# Fitting a minibinder to the strands and loops of a DM13 domain

The site on this DM13 domain-containing protein from Bacteroidota posed a mixed chemical problem. Its strands presented both hydrophobic side chains and hydroxyls, beside a loop rich in glycine and proline. A binder had to cover the nonpolar surface while compensating polar groups for the water it displaced.

Target sequence: MKTQAFFFSLLLVLGVTFTACEKDGDTQIIDSSQPVGAFMTDRSGDFIAQNGTPTTGMAAVGTDEDGNTFLRFNNEFTTELGTGTVSVYLSTSDEFKPDPGNGNPDLRLIGAVSQNGENYFRVSSSVASQFSHVILWCGSANIPFGYAPLQ

Starting minibinder, 94 residues: QSFFEIIKKYLEKIENATDFSEIKELLSQMIKKLGGDDKYISMVKKAKSINGLLEILDFFFFELIKRTKDKKKKKEIADLFNEFVLPLQEFEEN

Every structure here was predicted, and every binding outcome was inferred from those models rather than measured. Each variant was made from, and compared with, the working design, meaning the best one so far. Mutated positions always belong to the binder.

## E to Y at position 55, E to D at position 93

When these mutations were modeled, the complex was stabilized, and the variant became the working design. On helix 4, Y55 kept the glutamate's packing against target P98, D99, P100 and G103 and also reached target Y89 and L107. It hydrogen-bonded to the target backbone at N104 and L107, where glutamate had used D99 and N104. D93 retained the bonds to target S124 and S126. A ring tipped with a hydroxyl plausibly suited the loop's mixed chemistry, although neither mutation was tested alone.

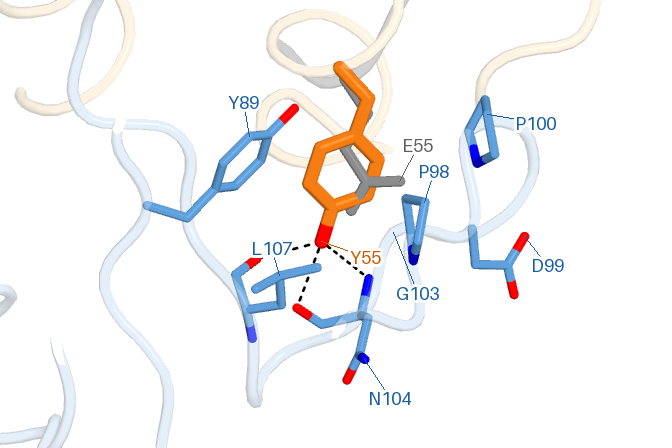
E to Y at position 55 (old side chain gray, new orange), with target residues including Y89, P100, N104 and L107 in blue. In every panel, a dashed line is a polar contact in that particular model; only those that persist from model to model count as bonds in the text.

## I to Y at position 65

This variant was predicted to be a much weaker binder than the working design. I65 had rested against target T85. The tyrosine touched G84 as well, but the binder shifted and its Q89 lost a hydrogen bond to the target's L109 backbone. The ring may have been too bulky for the original placement.

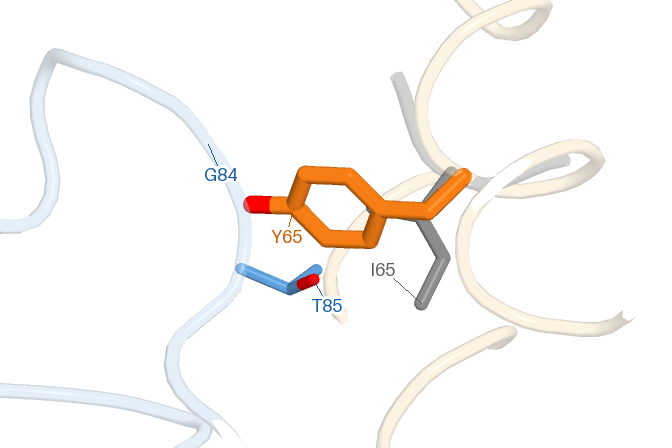
I to Y at position 65, beside target G84 and T85.

## A to I at position 47

The binder bearing this mutation was expected to engage the target far less tightly. A47, in a binder loop, had only grazed target P100 and G101. Isoleucine packed against G101 and N102, but binder K48 lost its backbone hydrogen bond with G101, and binder M43 left P100. The branched side chain probably disturbed the close approach of the loops.

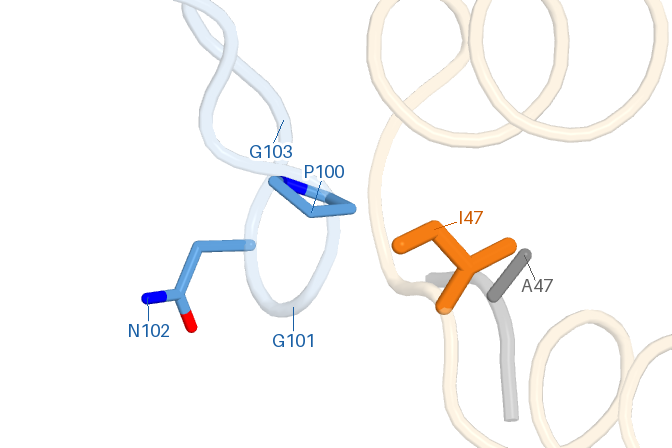
A to I at position 47, with the target loop from P100 to G103.

## K to F at position 46, Y to S at position 55, A to W at position 78

Together, these mutations were predicted to strongly disfavor complex formation. Of the tyrosine's broad network, S55 kept only packing on target P100. F46 found no stable partner, while W78 spread over target T85 and A112 to S114, and the binder moved. Losing the ring was a plausible cause, though the added bulk could also have contributed.

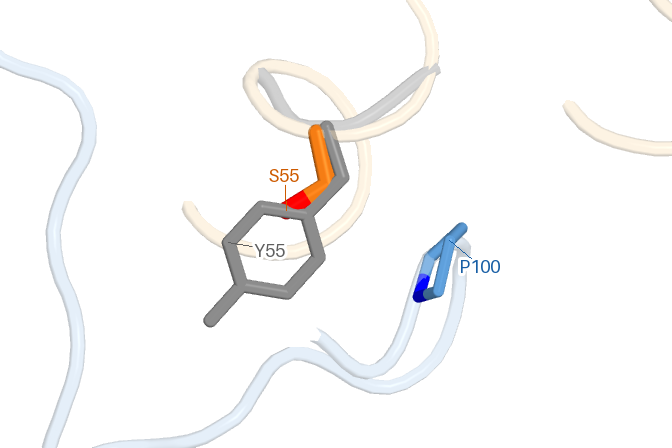
Y to S at position 55 near target P100, with the old binder overlaid on the new pose.

## F to Y at position 81, E to N at position 92

Modeling this pair greatly destabilized the complex. F81, on helix 5, had lain across target L109, G111 and A112, whereas tyrosine touched only A112. Binder I65 also lost target T85. Position 92 barely reached target R108 in either form, so the likelier problem was a hydroxyl introduced onto a nonpolar patch.

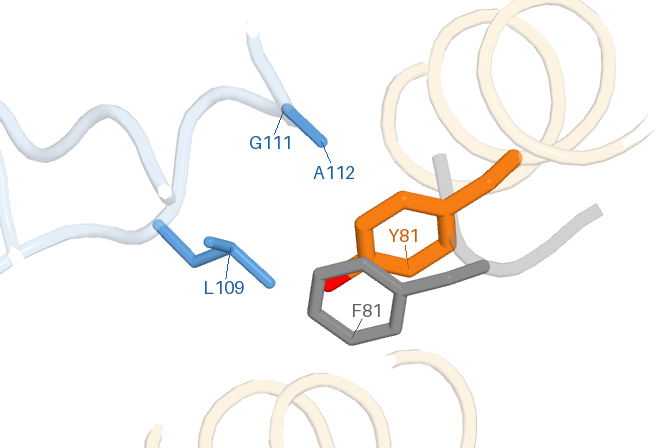
F to Y at position 81, with target L109, G111 and A112.

## N to E at position 51, Y to N at position 55

The models made this variant a far weaker binder. E51 formed a salt bridge with target R108 but gave up the asparagine's hydrogen bonds to the target backbone at N104 and L107. Unlike an amide, a carboxylate cannot donate such bonds. N55 touched only target P100. The new charge pair apparently could not repay the combined losses.

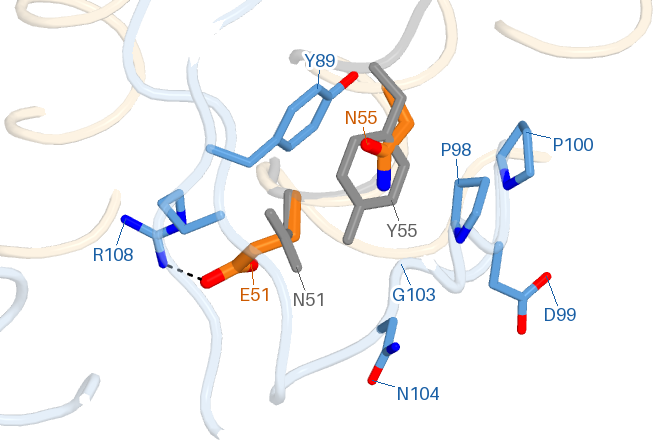
N to E at position 51 and Y to N at position 55, with target residues including Y89, P100, N104 and R108.

## Y to M at position 55, D to Q at position 58

With these mutations, the binder was computed to engage less tightly than the working design. Methionine still packed on target Y89, P98 and P100 but lacked the tyrosine's bonds to the backbone. Q58 preserved the aspartate's hydrogen bonds to target S87 and Y89, though not its packing on Y89. Hydrophobic coverage seemed only a partial substitute for tyrosine, with the glutamine's share unresolved.

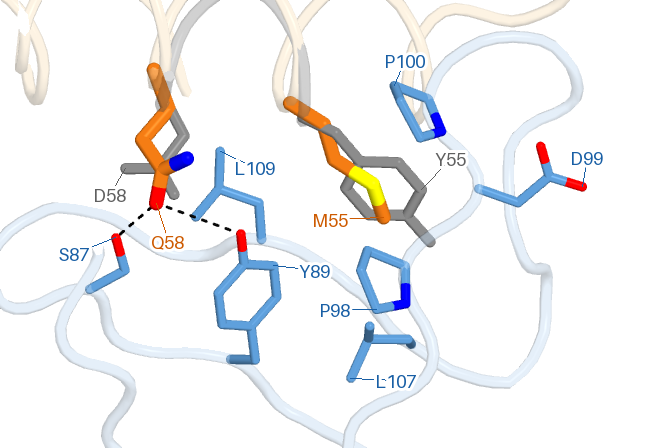
Y to M at position 55 and D to Q at position 58, with target residues including S87, Y89, P98 and P100.

## D to H at position 58

This mutation likely disfavored complex formation by a wide margin. Histidine kept the hydrogen bond to target Y89 but lost the one to S87. The binder repositioned, and its M43 and L54 came off target P100 and L109, respectively. A compact carboxylate probably fitted between the hydroxyls better than a ring.

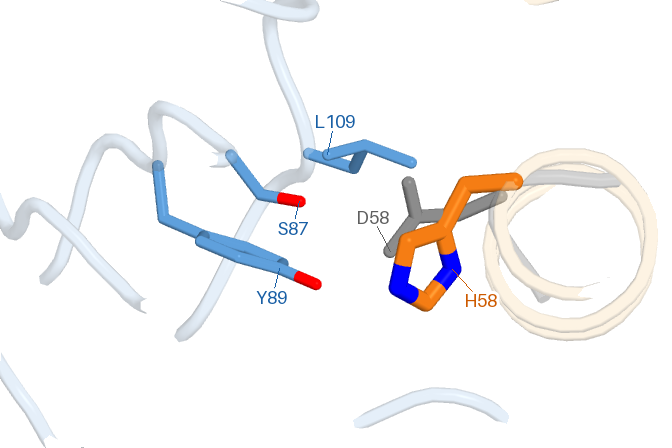
D to H at position 58 near target S87, Y89 and L109, with the old binder overlaid on the new pose.

## N to Y at position 82

When this mutation was modeled, the complex was sharply destabilized. N82 had hydrogen-bonded to the backbone of target A112. Tyrosine replaced that bond with packing on target L109, G111 and A112, while the pose changed and binder F81 lost G111. The strand appeared to need a short polar partner here.

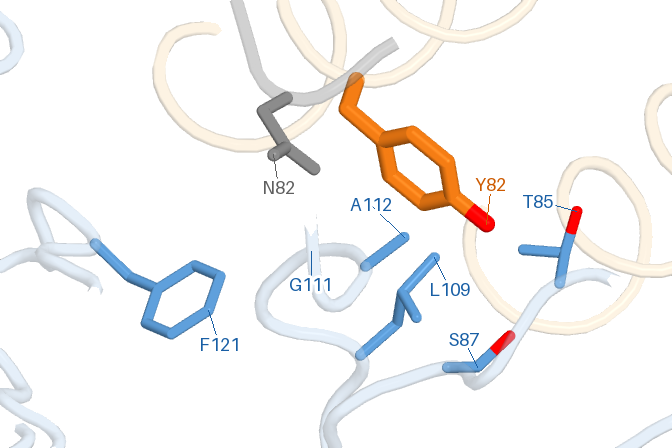
N to Y at position 82, with target residues including L109, G111 and A112.

## I to M at position 56, K to G at position 75, L to A at position 86

This variant was a much weaker binder in the predictions. I56 had packed on target P100 and L86 on target R122 and V123, while K75 had been peripheral. None of the replacements held a steady contact, and the binder shifted. Lost packing could explain the decline, as could glycine loosening helix 5.

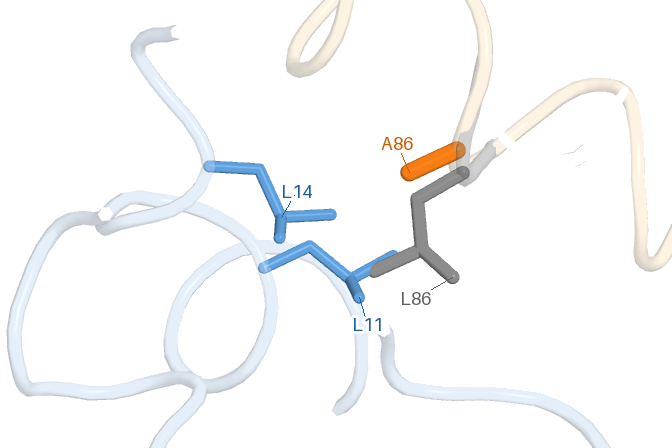
L to A at position 86, with target L11 and L14 drawn and the old binder overlaid on the new pose.

## S to N at position 49

The binder bearing this mutation was predicted to engage more tightly and became the working design. Like serine, N49 hydrogen-bonded to the backbone of target N102. Its neighbor K48 gained a hydrogen bond to N102, suggesting an indirect benefit through the positioning of the binder loop.

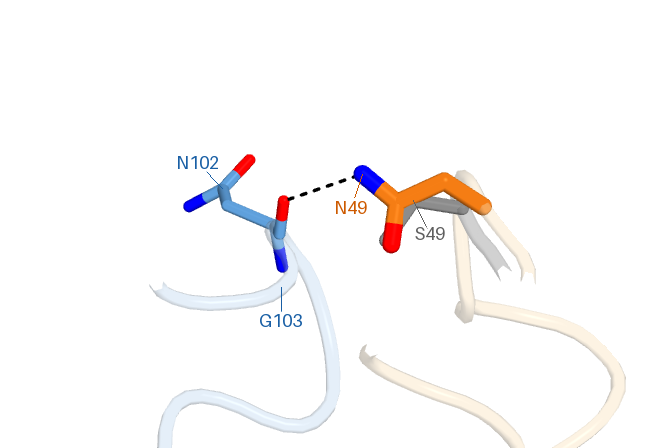
S to N at position 49, beside target N102 and G103.

## N to Q at position 49, F to I at position 81

In the models, this pair strongly disfavored complex formation. Q49 kept the bond to target N102, but I81 lost target L109 and G111, as tyrosine had. Binder Y55 also lost its bond to target N104 and some loop packing. The repeated loss at position 81 suggested that a flat, nonpolar ring suited that strand, though neither variant isolated it.

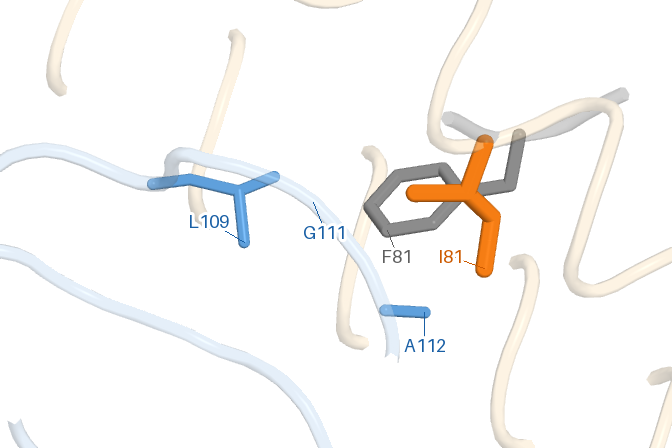
F to I at position 81 near target L109, G111 and A112, with the old binder overlaid on the new pose.

## N to Q at position 51, Y to E at position 55, E to N at position 90

These mutations left the modeled complex much less stable. Q51 bonded to the target backbone at L107 and L109 instead of N104 and L107. Restoring glutamate at position 55 removed the packing on target Y89 and L107, and N90 only brushed target S124. The result again fitted a preference for Y55, without excluding a cost from the longer amide.

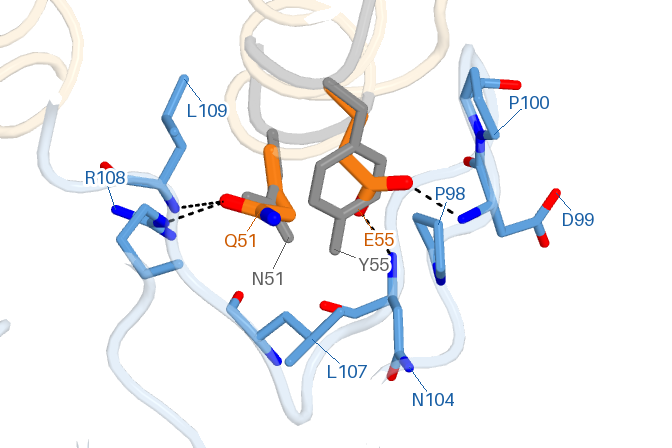
N to Q at position 51 and Y to E at position 55, with target residues including D99, N104, L107 and R108.

## F to T at position 62, K to D at position 66

Predicted binding was about the same as for the working design, which was retained. T62 touched target T85 in place of the phenylalanine's G139 and S140. Where lysine had made little contact, D66 packed on target G84 and T85 and hydrogen-bonded to T85. Gains and losses may have canceled.

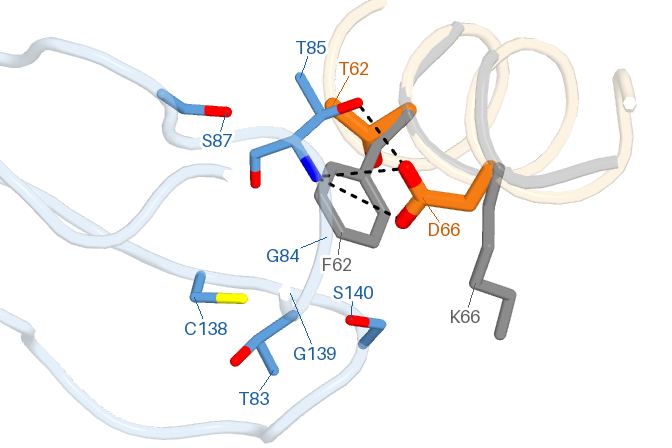
F to T at position 62 and K to D at position 66, with target residues including G84, T85, G139 and S140.

## F to T at position 62, A to L at position 78, Q to N at position 89

The binder carrying these mutations was expected to engage more tightly, and all were kept. N89 retained the glutamine's bond to the target's L109 backbone, released target S124, and both packed on and hydrogen-bonded to target R108. That arginine gained a salt bridge with binder D93 while losing its bond to binder N51. T62 kept target G139 and S140, and L78 remained marginal. Reorganization around R108 was a plausible source of the gain, but the mutations' effects were not separated.

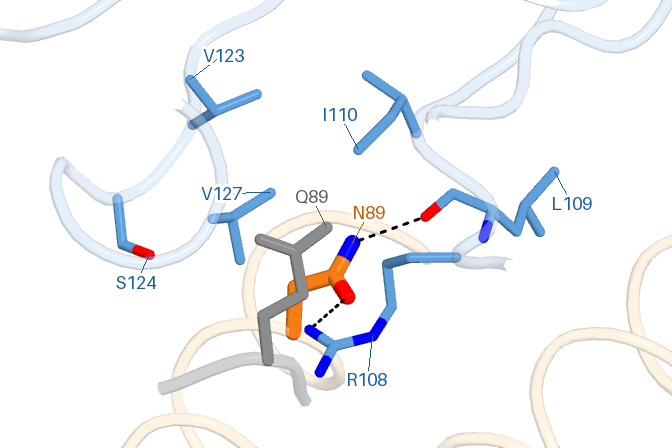
Q to N at position 89, with target residues including R108, L109 and S124.

## The resulting design

The last variant was the best overall, carrying N49, Y55, T62, L78, N89 and D93. Its interface was modeled with confidence, and its predicted binding was far better than the starting design's.

Final sequence: QSFFEIIKKYLEKIENATDFSEIKELLSQMIKKLGGDDKYISMVKKAKNINGLLYILDFFFTELIKRTKDKKKKKEILDLFNEFVLPLNEFEDN

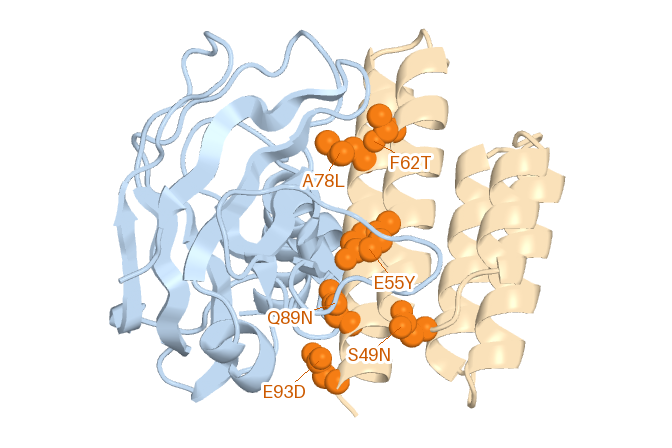
The final complex, with the target pale blue, the binder pale orange and side chains changed from the start as orange spheres.

## What the predictions favored

Along the target's P98 to L107 stretch, the predictions favored tyrosine at binder position 55, combining ring packing with hydrogen bonds to the backbone. Asparagines at 49 and 51 supplied further backbone partners, I56 covered target P100, and position 47 did better small.

On the strands, they favored a compact acceptor at 58 for target S87 and Y89, phenylalanine at 81 over target L109 to A112, and a short amide at 82 for the A112 backbone. Binder L54, V85 and L86 added aliphatic packing, while N89 and D93 met target R108. Position 62 tolerated threonine.

The clearest things to avoid were bulkier residues at 47, 58, 65 and 82, each strongly disfavored alone. Every variant replacing Y55 or F81 also fared worse, though always alongside other mutations. Added packing was generally a poor trade in these models when it displaced existing hydrogen bonds.